Nanobody design against 40S ribosomal protein S24

Target, 40S ribosomal protein S24 from Dictyostelia: MADKSAVVVRTKKIMVNPLLARKQFVVEVLHPNKDRISRADITTAVAKMHTVADAKTIFVYGLQTKFGGGKSTGFGLIYDSLDLAKRFEPKYRLARAGMHTKAVTSRKQRKEKKNRLKKGKTSKK

Starting nanobody, numbered sequentially along the chain: QVQLQESGGGLVQPGGSLRLSCAASGSTFSSLIFGWYRQAPGKQREQVATILSSGIVIYADSVKGRFTISRDNAKNTVYLQMNSLKPEDTAVYYCNAEREYSYDPATQSWGQGTQVTVSS

Folding the sequences together gives this model.
Amino acid sequence: MADKSAVVVRTKKIMVNPLLARKQFVVEVLHPNKDRISRADITTAVAKMHTVADAKTIFVYGLQTKFGGGKSTGFGLIYDSLDLAKRFEPKYRLARAGMHTKAVTSRKQRKEKKNRLKKGKTSKK
Amino acid sequence: QVQLQESGGGLVQPGGSLRLSCAASGSTFSSLIFGWYRQAPGKQREQVATILSSGIVIYADSVKGRFTISRDNAKNTVYLQMNSLKPEDTAVYYCNAEREYSYDPATQSWGQGTQVTVSS
């Protein structure tokens, strides 16, 4: 018998989208004794479930808790790399996820990534 | 550095139960992610169960509904309760720990393993 009090994350309807270099799926969270589960915790769980090396390539959106509590659903994306995520996601959505800041990008980003990876970083769009 | 020691393995008949324990020392237990992995002869090591510091649990499909991972912060111990055991569950079971925000494999800690054999 499974322990019904545990928090469980499931990913469903997994589809590979090679044009956007990502996997996409429905996220389902069963949390029978908790009011809510943070997006960060769900992202970490998805990273472990799918053996994702860099959790920054994971985006979880549209989390809504079902009436009565105990279950939440939403959507998840896993990009093939962070560079590809930054290329295909709109900048305003990346900023909402904490991955884009215009002024800091010009100064600190330059120092940190001069060490460098490069391709999308110099072209920027 | 986290040191891990597994115990509780043994020989059990099909349909039986075992409870594995993993004692952790050397770091803050409550901030770690713990997992149980297993490796059968001739196979690659596979994830069996993982428990995050948040309490989220993740199970392999092959053990879902039969195995339960848990943690006891007072005893710095992680458990794997294994019920309805099958011969295909026969393997060496390893405990694993890692820091939640580290994505560096060098920060993972592994135990030495405990043998579980399911045979009539």
């Amino acid at each position: 018998m499974a322990d019904k009090s545990a928090v469980v994350v499931r990913t469903k309807k997994i589809m590979v989208n090679p044009l956007l270099a990502r996997k996409q799926f429905v996220v389902e969270v069963l949390h029978p004794n908790k009011d809510r589960i943070s997006r960060a915790d769900i992202t970490t769980a998805v990273a472990k479930m799918h053996t994702v090396a860099d959790a920054k390539t994971i985006f979880v959106y549209g989390l809504q808790t079902k009436f009565g509590g105990g279950k939440s659903t939403g959507f998840g994306l896993i990009y093939d790399s962070l560079d590809l995520a930054k290329r295909f996601e709109p900048k305003y959505r990346l900023a909402r996820a904490g991955m884009h800041t215009k002024a800091v990008t010009s100064r600190k980003q330059r120092k940190e990534k001069k060490n460098r990876l490069k391709k999308g970083k110099t072209s920027k769009k | 550095q986290v040191q891990l020691q597994e115990s509780g393995g043994g020989l059990v008949q099909p349909g039986g139960s075992l409870r594995l324990s993993c004692a952790a020392s050397g770091s803050t237990f409550s901030s770690l992610i713990f997992g149980w992995y297993r490796q059968a002869p001739g196979k690659q090591r596979e994830q069996v169960a993982t428990i995050l510091s948040s309490g989220i649990v993740i199970y392999a499909d092959s053990v879902k509904g039969r195995f339960t991972i848990s943690r006891d912060n007072a005893k710095n111990t992680v458990y794997l309760q294994m019920n309805s055991l099958k011969p295909e569950d026969t393997a060496v079971y390893y405990c694993n720990a890692e820091r939640e925000y580290s994505y560096d494999p060098a920060t993972q800690s592994w135990g030495q393993g405990t043998q579980v054999t399911v045979s009539s």

All structures and outcomes here come from a structural model, so they are plausible predictions that no experiment has checked.

1. Ser54 to Glu and Val57 to Ile, both in CDR2, score far below the starting design, which remains the current lead. Ser54 rests against target Asp41 and hydrogen-bonds through its backbone to target Lys34, while Val57 pairs backbones with target Val7. The variant has no dependable placement, possibly because the new glutamate repels Asp41.

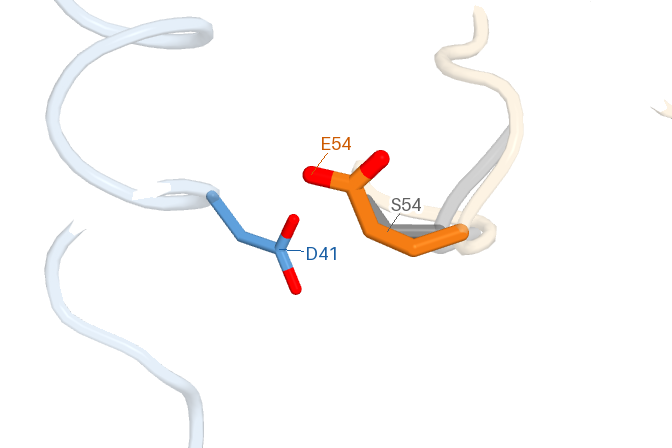
Ser54 to Glu near target Asp41, overlaid on the earlier complex, with the old side chain gray, the new one orange and target residues blue. Each close-up shows one of several predicted models, with close polar atoms joined by dashes; the text counts only contacts that most of the models share.

2. Leu52 to Val with Gly55 to Leu is predicted to impair binding. In the current lead, Leu52 lies against Thr44 and Ala45 of the target's helix, and Gly55 grazes target Val7. How the variant docks is uncertain. Valine may be too short to cover the helix, or leucine may crowd the CDR2 turn.

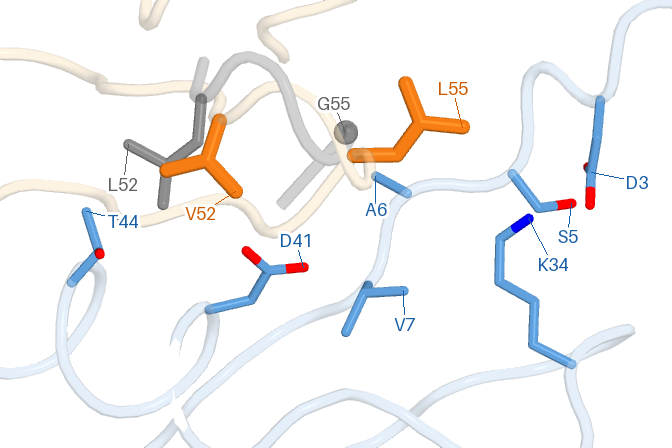
Leu52 to Val and Gly55 to Leu, with target Val7, Lys34, Asp41 and Thr44.

3. With Leu52 to Gln and Ile58 to Phe, the modelled interaction gets much weaker. The original side chains flank target Ala45, with Ile58 also reaching target Met49. The model cannot place the variant reliably, and either a polar amide or a bulky ring could disturb this largely nonpolar contact.

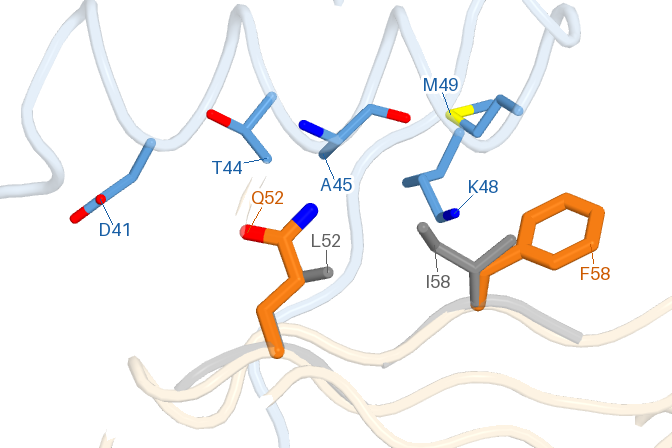
Leu52 to Gln and Ile58 to Phe, overlaid on the earlier complex near target Thr44, Ala45 and Met49.

4. Leu52 to Asn and Glu100 to Arg are predicted to diminish binding sharply. Glu100, in CDR3, sits near the like charge of target Asp41, so arginine could in principle relieve a repulsion. No clear binding arrangement emerges, however, and losing Leu52's hydrophobic contact may outweigh any benefit.

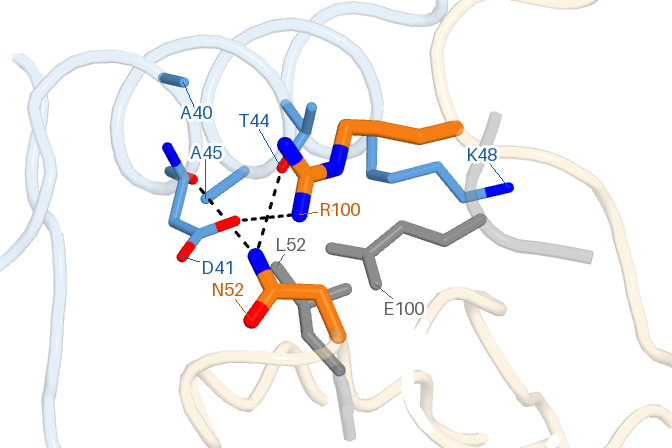
Leu52 to Asn and Glu100 to Arg, with target Asp41, Thr44 and Ala45.

5. Leu52 to Tyr plus Glu100 to Lys scores well below the current lead, again without a trustworthy docking position. Tyrosine may be too large for Leu52's place against target Thr44 and Ala45. Since position 52 changes too, the value of a positive charge at 100 stays unknown.

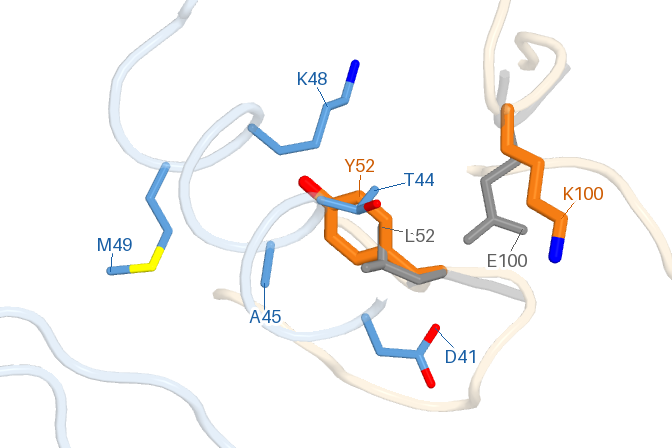
Leu52 to Tyr and Glu100 to Lys, overlaid on the earlier complex near target Asp41, Thr44 and Ala45.

6. Leu52 to Asn, paired with Glu98 to Asp, makes the modelled interaction far weaker. Glu98, in CDR3, forms a salt bridge with target Lys48. Aspartate keeps the charge but may not reach as far, and asparagine replaces a hydrophobic contact. The variant's placement is too doubtful to confirm either explanation.

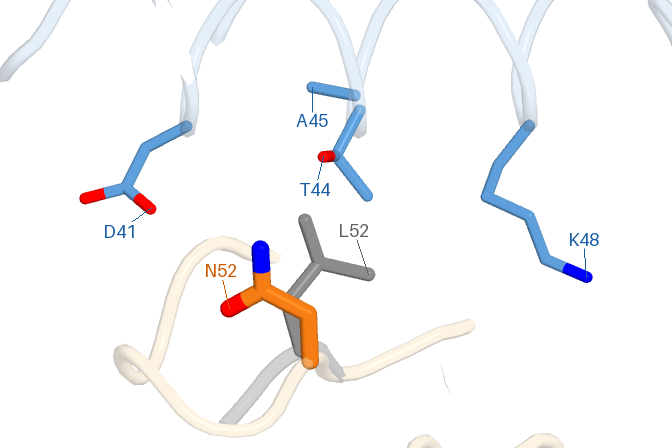
Leu52 to Asn, overlaid on the earlier complex near target Asp41, Thr44, Ala45 and Lys48.

7. Ile33 to Gln and Leu52 to Asn are predicted to impair binding severely, and the model settles on no arrangement. Ile33, in CDR1, only brushes target Thr44 and Lys48. Asn52 has now fared badly with three different partner edits, which makes it the likelier cause.

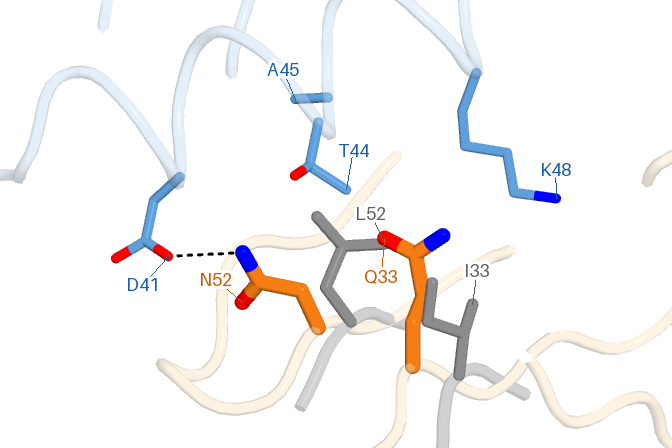
Ile33 to Gln and Leu52 to Asn, with target Thr44, Ala45 and Lys48.

8. Ile58 to Gly with Tyr103 to Phe scores far below the current lead and leaves the docking unresolved. Glycine removes the side chain covering target Ala45 and Met49. That seems more disruptive than taking the hydroxyl from Tyr103, the CDR3 residue beside target Ala55.

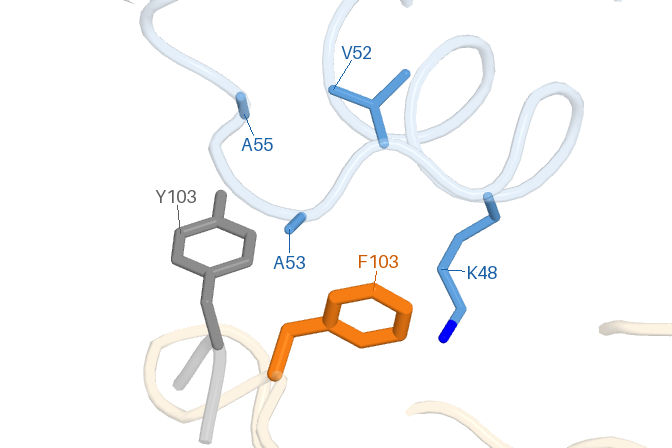
Tyr103 to Phe, overlaid on the earlier complex near target Val52, Ala53 and Ala55.

9. Glu100 to His and Tyr103 to Ile are predicted to improve binding, and this variant becomes the current lead. His100 makes no lasting contact, but the negative charge near target Asp41 is gone. Ile103 rests on target Thr51 and Ala53, whereas tyrosine touched Ala55. Binder Tyr101 now lies against target Ala47 and hydrogen-bonds to its backbone, and binder Tyr37 hydrogen-bonds to target Lys48. Ser54 loses its bond to target Lys34, and Ile56 leaves target Ala45. Less repulsion and a closer CDR3 fit may both contribute.

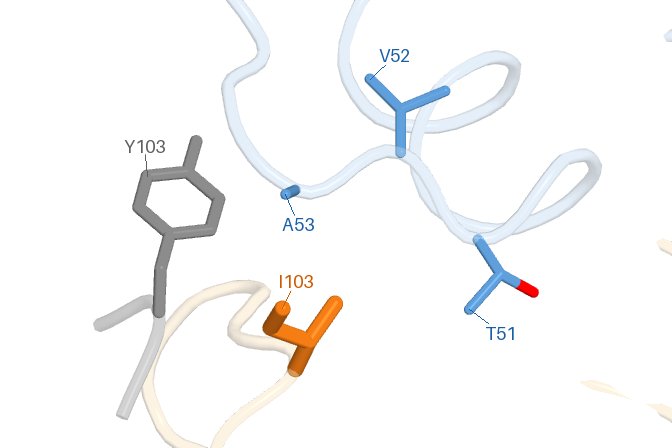
Tyr103 to Ile beside target Thr51, Val52 and Ala53, with the old binder overlaid on the new complex.

10. Leu52 to Tyr and Ile103 to Tyr weaken the modelled interaction greatly. Rings replace aliphatic side chains at two sites, one facing target Thr44 and Ala45, the other facing target Thr51 and Ala53. The variant cannot be positioned with confidence, and either site may lack the room.

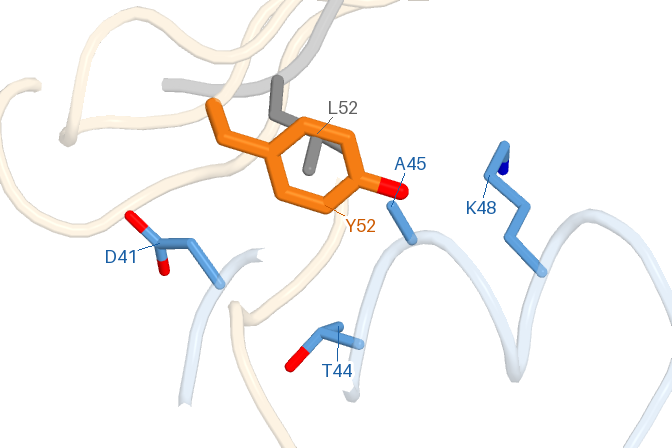
Leu52 to Tyr, with target Asp41, Thr44, Ala45 and Lys48.

11. Thr50 to Asp and Ile56 to Val, both in CDR2, are predicted to boost binding and are carried forward. Asp50 keeps threonine's contact with target Lys48 and adds a salt bridge, a plausible source of the gain. The smaller Val56 still touches target Val7 and Asp41 but no longer Val9. Nearby, binder Ser54 gains a hydrogen bond to Asp41, Leu52 trades target Ala45 for Asp41, and Ile33 settles against Lys48 as Tyr37 loses its bond there.

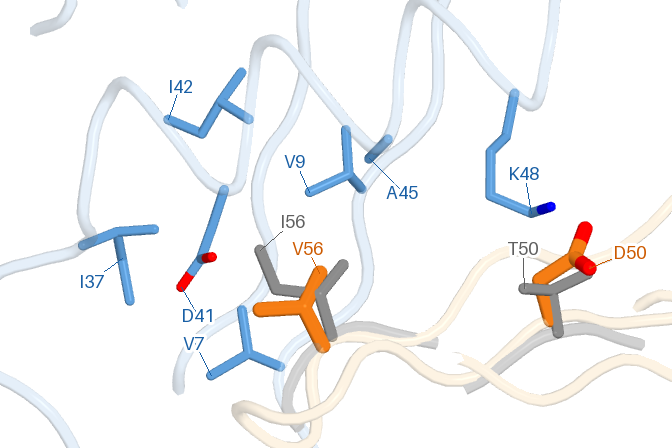
Thr50 to Asp and Ile56 to Val, with target Val7, Val9, Asp41 and Lys48.

12. Ser54 to Thr with Val56 to Leu scores far below the current lead. Thr54 keeps the hydrogen bond to target Asp41, and Leu56 adds contact with target Val9. However, binder Val57 loses the backbone bond it has to Val9 in the current lead, and binder Tyr59 comes away from target Val8. The extra bulk may pry CDR2 off the target's strand.

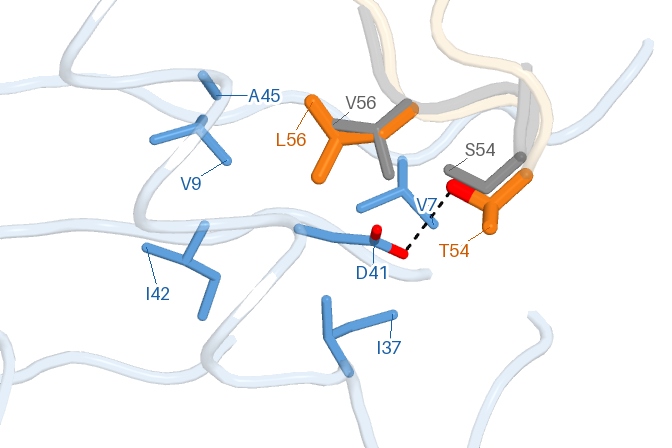
Ser54 to Thr and Val56 to Leu, with target Val7, Val9, Ile37 and Asp41.

13. With Ser54 to Lys and Tyr101 to Phe, the modelled interaction gets weaker. Lys54 replaces serine's hydrogen bond to target Asp41 with a salt bridge. Phe101 stays against target Ala47 and Lys48 and shifts from Val52 to Thr51, but it lacks the hydroxyl that bonds to the backbone of Ala47 and Val52. That loss probably outweighs the new charge pair.

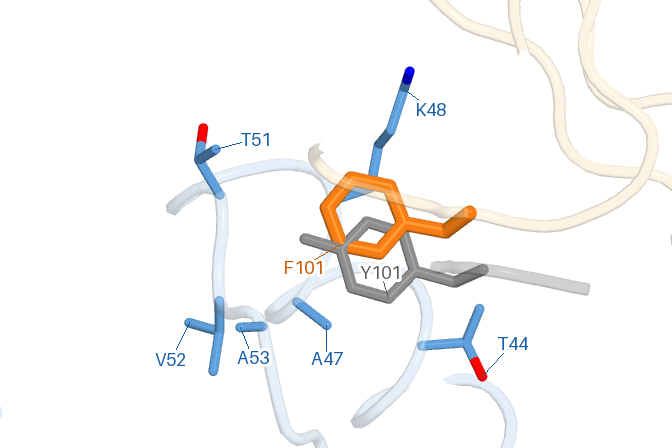
Tyr101 to Phe, with target Ala47, Lys48, Thr51 and Val52.

14. Val57 to Ile and Tyr101 to Arg are predicted to diminish binding greatly. Ile57 preserves the backbone pairing with target Val7 and Val9 but loses valine's contacts with target Ala6 and Val8. Arg101 merely skims target Thr44, giving up tyrosine's packing and hydrogen bonds at the end of the helix, which looks like the greater cost.

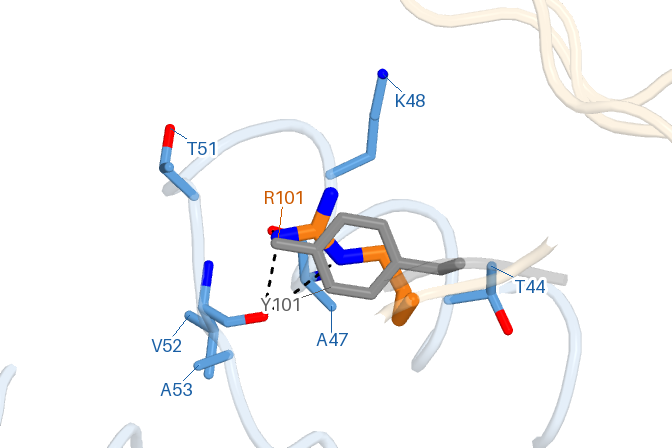
Tyr101 to Arg, with target Thr44, Ala47, Lys48 and Val52.

15. Asp50 to Thr plus Ile58 to Leu scores below the current lead. Thr50 still touches target Lys48 but cannot form the salt bridge, and Leu58 meets target Ala45 and Met49 just as isoleucine does. The missing charge is the visible difference, though leucine's shape may also matter.

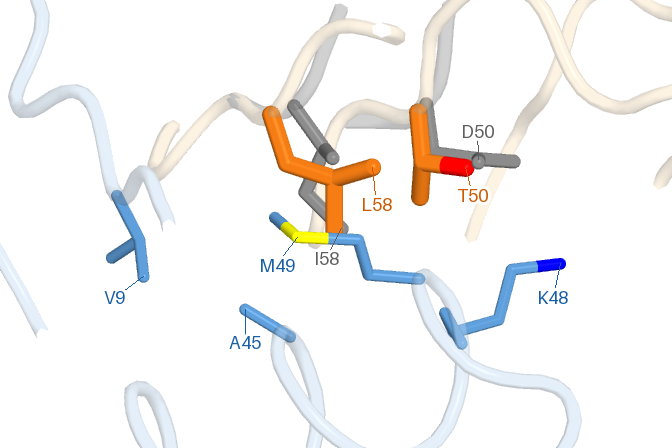
Asp50 to Thr and Ile58 to Leu, with target Ala45, Lys48 and Met49.

16. Asp50 to Gly and Ser54 to Arg make the modelled interaction stronger, and both are kept. Arg54 forms a salt bridge with target Asp41 in place of serine's hydrogen bond. Gly50 gives up the bridge to target Lys48 and hardly contacts it, but binder Gln47, in the framework, now lies against that lysine and hydrogen-bonds to it, perhaps using the freed space. Leu52 regains target Ala45, and Val56 leaves Asp41. An acid at position 50 therefore appears dispensable when Lys48 has other partners.

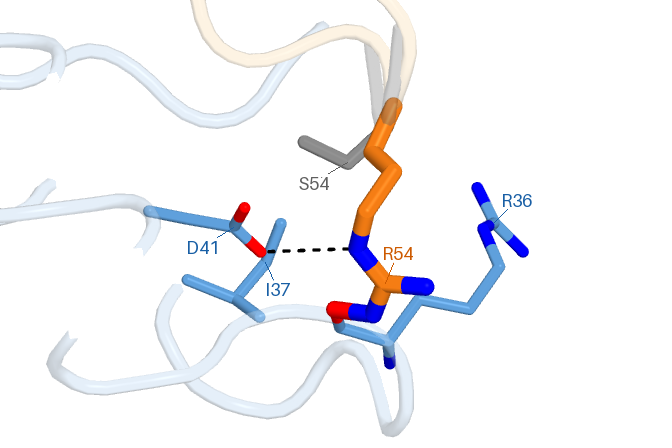
Ser54 to Arg, with target Arg36, Ile37 and Asp41.

Variant 16 is the best design overall, scoring far above the start with a confidently modelled interface. It carries Thr50 to Gly, Ser54 to Arg, Ile56 to Val, Glu100 to His and Tyr103 to Ile.

Final nanobody: QVQLQESGGGLVQPGGSLRLSCAASGSTFSSLIFGWYRQAPGKQREQVAGILSRGVVIYADSVKGRFTISRDNAKNTVYLQMNSLKPEDTAVYYCNAERHYSIDPATQSWGQGTQVTVSS

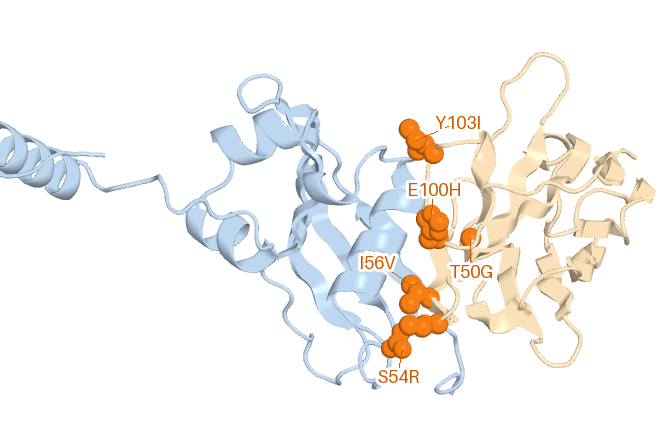
The whole final complex, with the target pale blue, the binder pale orange and side chains that differ from the start as orange spheres.

Against this target, the predictions favor a binder that pairs with the strand around Val7 to Val9 and covers the helix from Asp41 to Met49. Along the strand, binder Val57 supplies backbone hydrogen bonds, supported by a compact Val56 and by Tyr59. On the helix, binder Leu52 and Ile58 provide aliphatic cover for target Thr44, Ala45 and Met49. At the helix end, binder Tyr101 offers both a ring and a hydroxyl to target Ala47 and Val52, while Ile103 fits against target Thr51 and Ala53.

The favored partners for the target's charges are Arg54 for Asp41, and Glu98 and Gln47 for Lys48, with glycine at binder position 50 possibly making room. The predictions argue against acids near target Asp41, replacing Leu52 or Ile58, adding bulk at 56 or 57, and removing the hydroxyl of Tyr101. Every edit is tested alongside another, so these preferences for individual positions remain inferences.